Designing a minibinder against a CAZy family CE9 protein

The target is a CAZy family CE9 protein from Actinomycetes, possibly a single domain of it.

Target sequence: MSGYIDIHSHGGGGFTFGVSVEESIGAARAQHAHGTVAIIGSLVTSPVLTLEQQLGIMREAMAAEPLIVGAHLEDPFLAPERKGAHAPELLEVPSPARVDDLIAAGEGVLRQITIAPELPGALEAIATFRRRA

Starting binder: GWMIFEPPGPPPGVDDRDFERRRIIFDPDRPGRLHVIVVTRRRVYEFDIPDDELTNERIAEKVRQQ

The predicted pose of the binder on its target:
């Protein structure tokens, strides 16, 4: 895989990844118009849609739009001191059960995970994601 | 499939004010190894580590060797 553009992008052209299939395709096409050739759409936990729902949306968008090569979970596994603008009540510890849920929801589409290695269970979570990829 | 793990902070020995990002890339077609990229304002470090040696200490050692 040479020349992948690893863009930390929540959207483009007024569209947001993970909100709907049409918006996710719109976001990808807007980024492509600026020269991007392959896109990993970045997702954040929200009060409206769970990450599992967003992963399902991105999987469907990926099946319809070849520019989309995967999804990135930017949260929920941030340490509190590294959260930046993320809502602190949506941050989580990467428990085995939570990791299993995200692996299942992300099958075929989840390609990138922001994860704070100092969180309890984080190294085990990384190993699990790596093994199940 | 391949996966990217993105720790949000610097490895030990890299100044947080100089640090921009790091990525750990797993490619299932190259098992047993991880590709690590550490980006700072001054330079980019790029190296491989064995997949059973993923520790902050090993990454810090590799950065110091560059």
């Amino acid at each position: 895989m040479s020349g992948y553009i690893d863009i930390h992008s929540h959207g483009g052209g007024g569209f947001t990844f993970g909100v709907s299939v049409e918006e996710s395709i719109g976001a990808a096409r807007a980024q492509h118009a600026h020269g991007t050739v392959a896109i990993i759409g970045s997702l954040v936990t929200s009060p409206v849609l769970t990450l599992e729902q967003q992963l399902g949306i991105m999987r469907e968008a990926m099946a319809a739009e070849p520019l989309i090569v995967g999804a990135h979970l930017e949260d929920p596994f941030l340490a509190p001191e590294r959260k930046g603008a993320h809502a602190p009540e949506l941050l989580e510890v990467p428990s085995p059960a939570r990791v299993d849920d995200l692996i299942a929801a992300g099958e075929g589409v989840l390609r990138q995970i922001t994860i704070a290695p100092e969180l309890p269970g984080a190294l085990e979570a990384i190993a699990t994601f790596r093994r199940r990829a | 499939g391949w996966m990217i793990f993105e720790p949000p902070g610097p490895p030990p020995g890299v100044d947080d004010r100089d640090f921009e990002r790091r990525r750990i890339i797993f490619d299932p077609d190259r098992p047993g190894r991880l590709h690590v990229i550490v980006v700072t304002r001054r330079r980019v470090y790029e190296f491989d580590i064995p997949d059973d040696e993923l520790t902050n200490e090993r990454i810090a050692e590799k950065v110091r060797q560059q």

Every structure and outcome here is a computed prediction, and nothing has been measured in the laboratory.

Trial 1. Problem: Binder Arg23, on the second strand, has no steady contact with the target. What does the swap R23K do? Solution: The modelled interface is essentially unchanged, and the starting design remains the parent. Lys23 only grazes target Gln112, so trading one positive side chain for another probably matters little here.

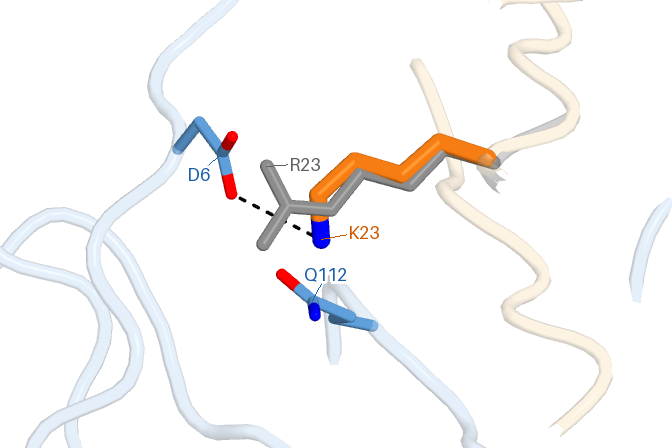
R23K near target Asp6 and Gln112, with the old side chain in gray, the new one in orange and target residues in blue. In every panel, a dashed line is a polar contact in that particular model; a bond that most other predictions lack is treated as absent in the text.

Trial 2. Problem: Binder Pro7, on the first strand, rests against target Pro117. How does P7L fare? Solution: The modelled interface improves, and this design becomes the parent. Leu7 still meets Pro117, while binder Phe26 gains target Ala133; binder Glu6 loses its hydrogen bond to target Gln112, and binder Pro8 leaves target Leu78. Leucine's longer, flexible side chain may suit this nonpolar patch, though the contacts alone do not explain the gain.

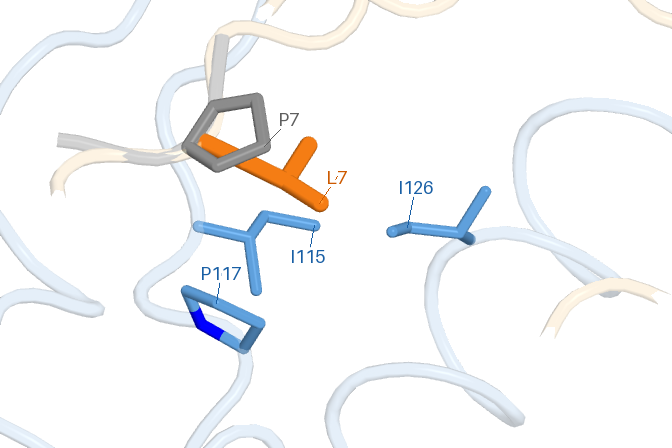
P7L with target Ile115, Pro117 and Ile126.

Trial 3. Problem: Binder Arg33, on the third strand, makes no lasting target contact. What follows from R33M? Solution: The modelled interaction holds level, and the parent stays. Met33 does not engage the target either, which probably explains why removing the charge matters so little.

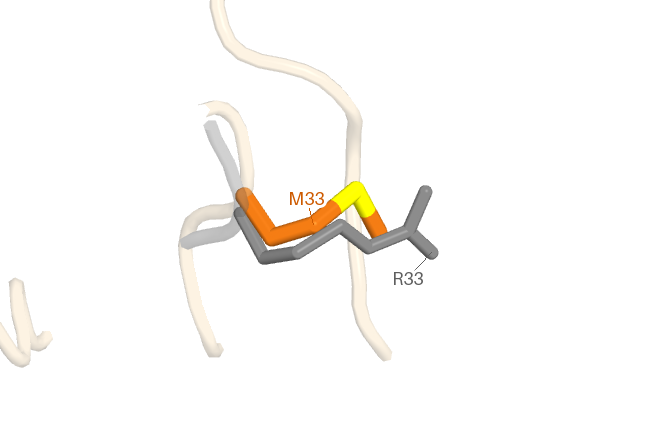
R33M, with no target residue close enough to draw.

Trial 4. Problem: Binder Arg22, on the second strand, just brushes target Pro117. What happens with R22Y? Solution: The modelled interaction gets stronger, making this the new parent. Tyr22 settles against Pro117, plausibly because an aromatic face pairs well with a proline ring. Binder Pro8 gains a backbone hydrogen bond to target Arg82, binder Met3 takes over from Phe26 at target Ala133, and binder Arg23 loses contact with target Ile7.

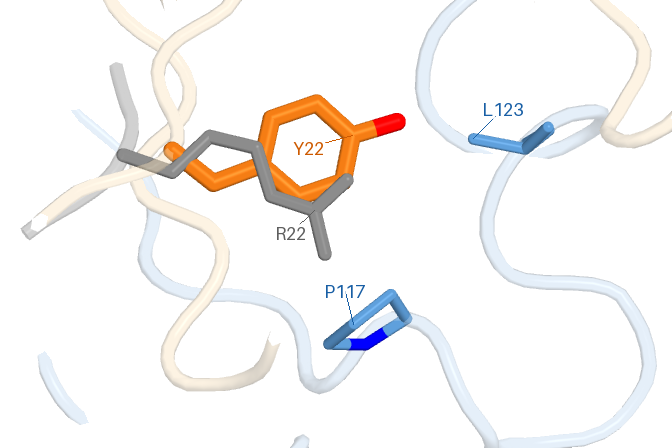
R22Y with target Pro117 and Leu123.

Trial 5. Problem: In the parent, binder Leu7 touches target Pro117 and Ile126. What is the effect of its isomer, in L7I? Solution: The modelled interface deteriorates sharply, so Leu7 stays. Ile7 keeps Pro117 but misses Ile126, and binder Tyr22 comes off Pro117, despite some new contacts elsewhere. Isoleucine branches next to the backbone, which probably puts its bulk in the wrong place to span the patch.

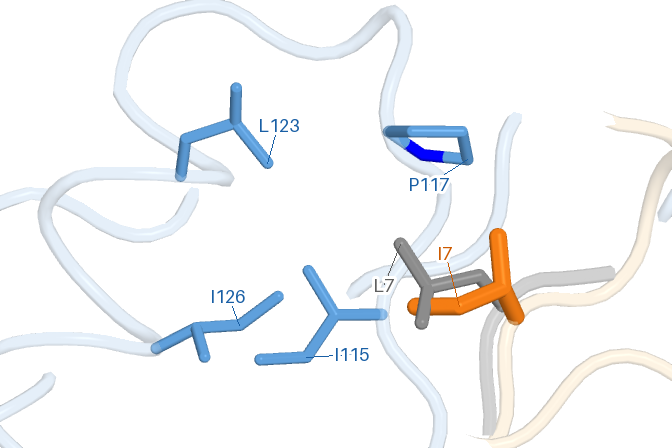
L7I with target Ile115, Pro117, Leu123 and Ile126.

Trial 6. Problem: Binder Arg33 still has no steady partner on the target. What does R33M do now that the parent carries Tyr22? Solution: There is no appreciable change in the modelled interface, and the swap is dropped. Met33 stays clear of the target. Shifts elsewhere may cancel out: among them, binder Asn56 and Ile59 reach target Leu123, while the salt bridge from binder Asp16 to target Arg82 disappears.

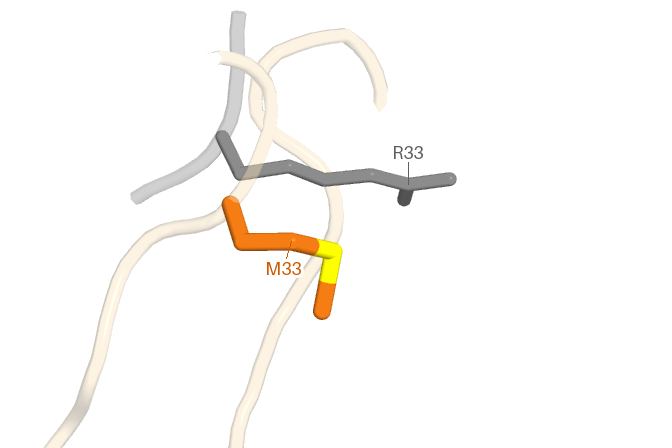
R33M, with no target residue within drawing range.

Trial 7. Problem: Binder Phe5, on the first strand, lies against target Ile113, Ile126 and Phe129, and binder Thr55, in a loop, skims target Leu123. What comes of F5S with T55V? Solution: The modelled interaction gets much weaker, and the parent is kept. The binder can no longer be placed reliably, so its contacts cannot be read. Replacing a large ring with small, polar serine probably empties a hydrophobic site, but this trial cannot separate the two swaps.

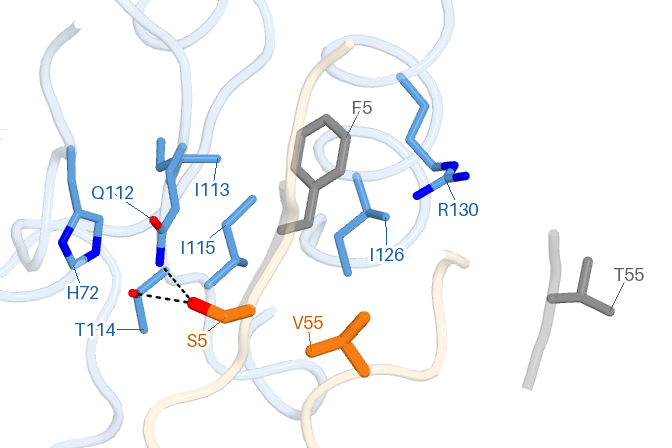
F5S and T55V with target residues including Ile113, Ile115, Ile126 and Arg130.

Trial 8. Problem: Binder Arg30 sits in a loop without a steady hold on the target. How does R30G turn out? Solution: The modelled interface is about as good as before, and the parent keeps Arg30. Gly30 makes no steady contact either, and binder Met3 slips off target Ala133. The arginine side chain appears dispensable.

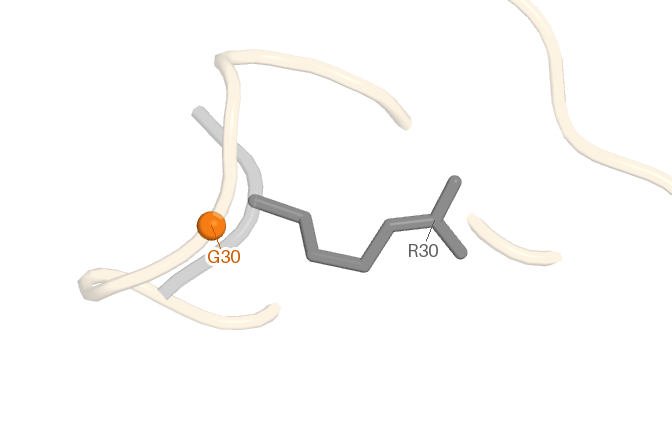
R30G, with no target residue near enough to show.

Trial 9. Problem: Binder Trp2, in the loop before the first strand, leans on target Ile40 and Arg111. What does W2F bring? Solution: The modelled interaction neither strengthens nor weakens noticeably, so the parent stands. Phe2 touches the same residues, suggesting that tryptophan's larger ring system adds little.

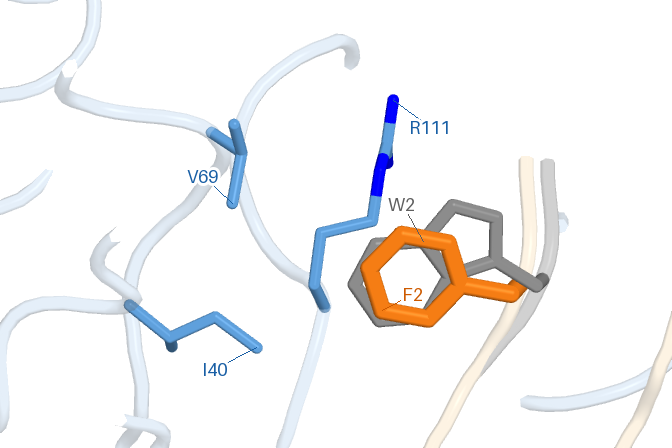
W2F with target Ile40, Val69 and Arg111.

Trial 10. Problem: Binder Gly9, in the loop after the first strand, lightly touches target Arg82 and Pro117. What is the result of G9D? Solution: The modelled interface stays much the same, and the swap is not carried forward. Asp9 presses against target Arg82, Pro117 and Glu118, forming a salt bridge with Arg82. Repulsion from the nearby negative charge of Glu118 may offset that attraction.

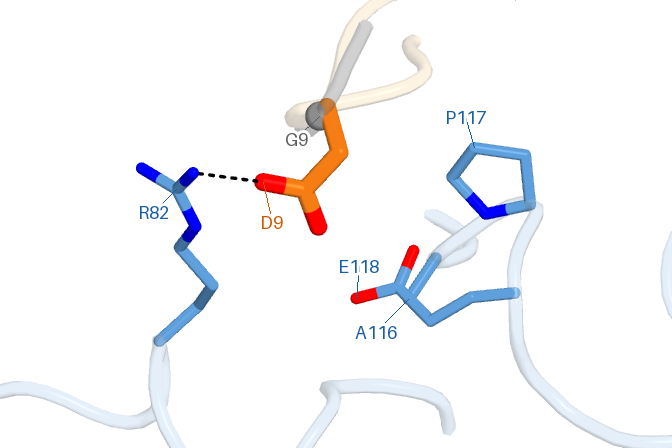
G9D with target Arg82, Ala116, Pro117 and Glu118.

Trial 11. Problem: Binder Leu7 spans target Pro117 and Ile126. How does the smaller side chain of L7V perform? Solution: A large deterioration of the modelled interface leaves the parent in place. Val7 reaches only Pro117, binder Tyr22 loses that proline, and binder Pro8 loses its backbone hydrogen bond to target Arg82. Like isoleucine, valine branches early and seems unable to reach the target helix carrying Ile126.

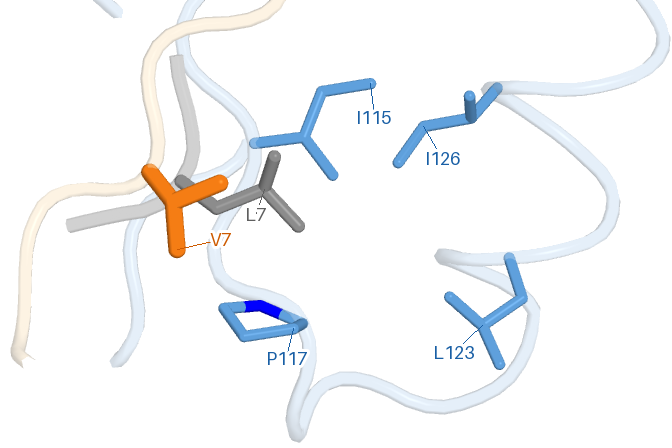
L7V with target Ile115, Pro117, Leu123 and Ile126.

Trial 12. Problem: Binder Phe5 contacts target Ile113, Ile126 and Phe129, while binder Ile24, on the second strand, also meets Ile126. What do F5L and I24V do together? Solution: The modelled interaction gets far weaker, and neither swap is kept. Leu5 touches target Ile115 and Ile126 but not Ile113 or Phe129, and Val24 has no steady contact. Binder Leu7 also leaves Ile126. Shrinking both side chains probably loosens the hydrophobic core of the interface, though their separate effects are unresolved here.

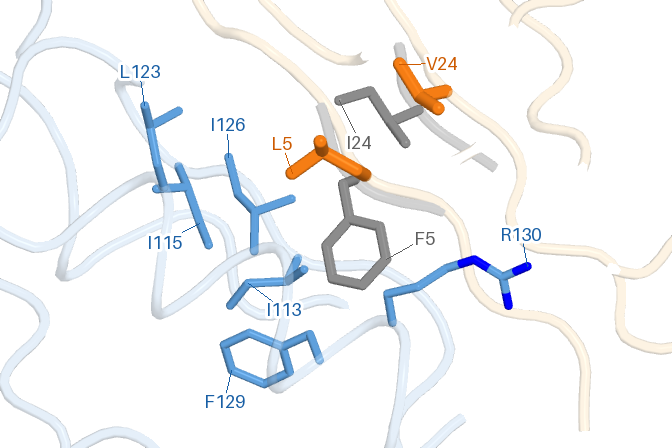
F5L and I24V with target residues including Ile113, Ile115, Ile126 and Phe129.

Trial 13. Problem: With binder Ile24 intact, what does F5L alone do to the position that touches target Ile113, Ile126 and Phe129? Solution: The modelled interface deteriorates greatly, so this swap is sufficient for a large loss, and Phe5 stays. Leu5 again contacts only target Ile115 and Ile126. Binder Leu7 loses Ile126 and binder Tyr22 loses target Pro117, and new hydrogen bonds from binder Trp2 and Glu6 do not compensate. The site seems to need the size and flat shape of the ring, beyond mere hydrophobicity.

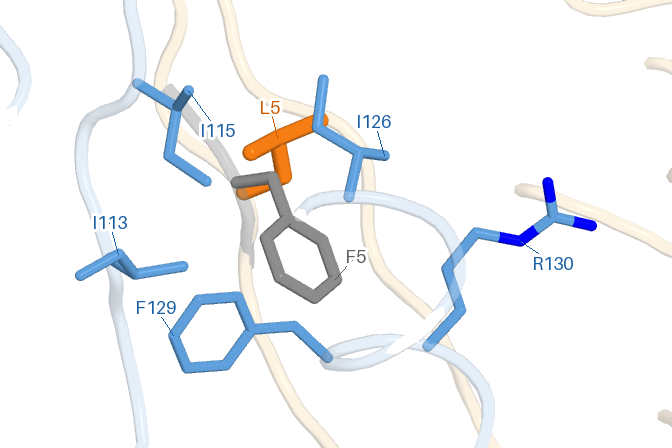
F5L with target Ile113, Ile115, Ile126, Phe129 and Arg130.

Trial 14. Problem: Binder Trp2 rests on target Ile40 and Arg111, and binder Leu7 on target Pro117 and Ile126. What happens when W2F joins L7F? Solution: The modelled interaction gets weaker, and the parent is retained. Both phenylalanines keep their predecessors' partners, but binder Phe5 loses target Ile113, and binder Pro8 loses target Thr114 and its hydrogen bond to target Arg82. Since W2F alone is neutral, L7F is the likelier cause, its bulky ring perhaps displacing its neighbors.

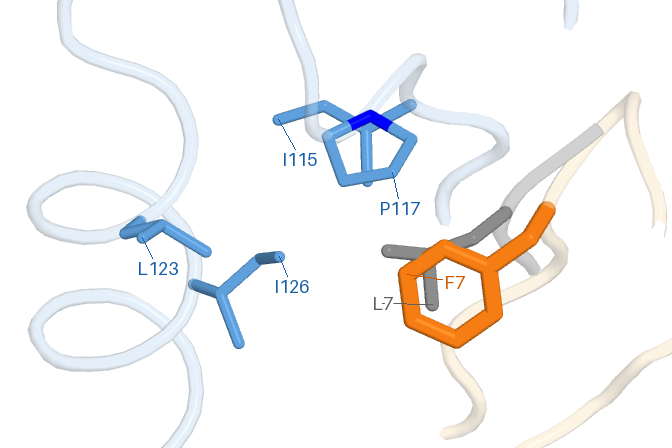
L7F with target Ile115, Pro117, Leu123 and Ile126.

Trial 15. Problem: Binder Trp2 contacts target Ile40 and Arg111, whereas binder Arg30 has no steady partner. What is the outcome of W2P with R30G? Solution: The modelled interface improves, and the design becomes the parent. Pro2 only grazes Arg111, while the Gly30 backbone hydrogen-bonds to target Arg130. Binder Phe5 and Leu7 both gain target Ile115, and binder Phe26 gains target Phe129, although binder Asp51 loses a salt bridge with Arg130. The binder may be seating itself more snugly. R30G alone is neutral and W2P is untested alone, so the gain could come from the proline or from the combination.

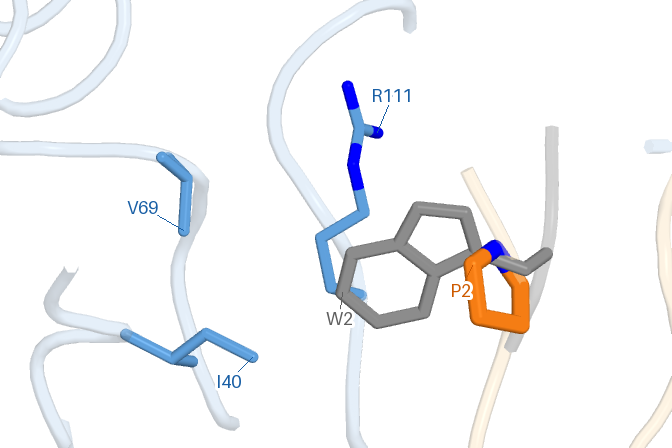
W2P with target Ile40, Val69 and Arg111.

Trial 16. Problem: Binder Leu7 now touches target Ile115, Pro117 and Ile126, and binder Leu54, in a loop, covers target Leu123, Ile126 and Ala127. How do L7S and L54T fare? Solution: The modelled interaction gets drastically weaker, and the parent is unchanged. No dependable bound arrangement emerges. Both swaps put small polar groups against a nonpolar surface, probably removing important packing, but neither can be blamed individually.

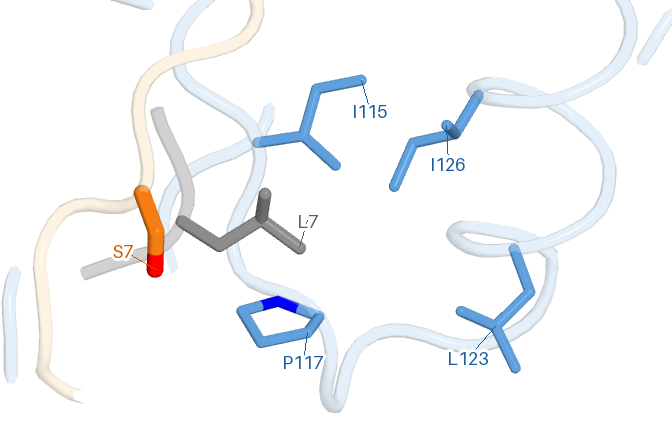
L7S with target Ile115, Pro117, Leu123 and Ile126.

The best design overall comes from trial 15 and carries W2P, P7L, R22Y and R30G. Its interface is predicted with confidence and is modelled as far better than that of the starting binder.

Final binder: GPMIFELPGPPPGVDDRDFERYRIIFDPDGPGRLHVIVVTRRRVYEFDIPDDELTNERIAEKVRQQ

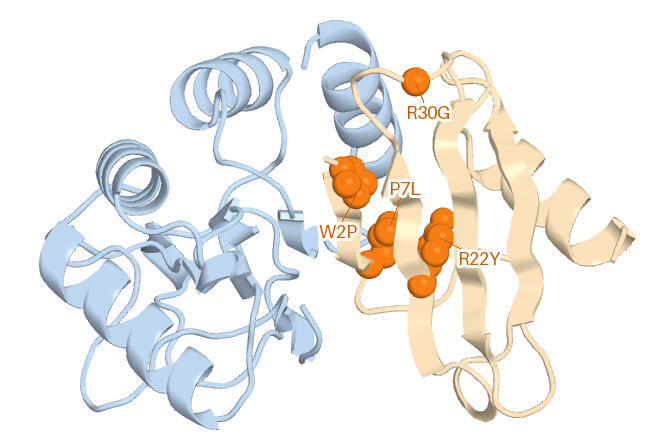
The final complex, with the target in pale blue, the binder in pale orange and side chains that differ from the start as orange spheres.

For this target, the predictions favor a binder strand that pairs with a target strand and lays hydrophobic side chains against the neighboring helix. Binder Ile4 and Glu6 supply backbone hydrogen bonds to target Arg111, Ile113 and Ile115. Binder position 5 favors phenylalanine, set among target Ile113, Ile115, Ile126 and Phe129. Position 7 favors leucine, which spans target Ile115, Pro117 and Ile126.

Around this core, binder Ile24, Phe26 and Leu54 cover the helix with nonpolar side chains, though none is tested alone, and the backbone of binder Gly30 and Pro31 hydrogen-bonds to target Arg130. Tyrosine is favored over arginine at binder position 22, although its contact with target Pro117 is not among the main ones in the final model. Pro2 and Gly30 are supported as a pair.

The predictions argue against shrinking binder Phe5, against isoleucine, valine and probably phenylalanine at position 7, and, less directly, against small polar residues in the hydrophobic core. They show little to gain from the swaps tried at binder positions 23 and 33, or from a negative charge at position 9, where target Arg82 and Glu118 lie close together.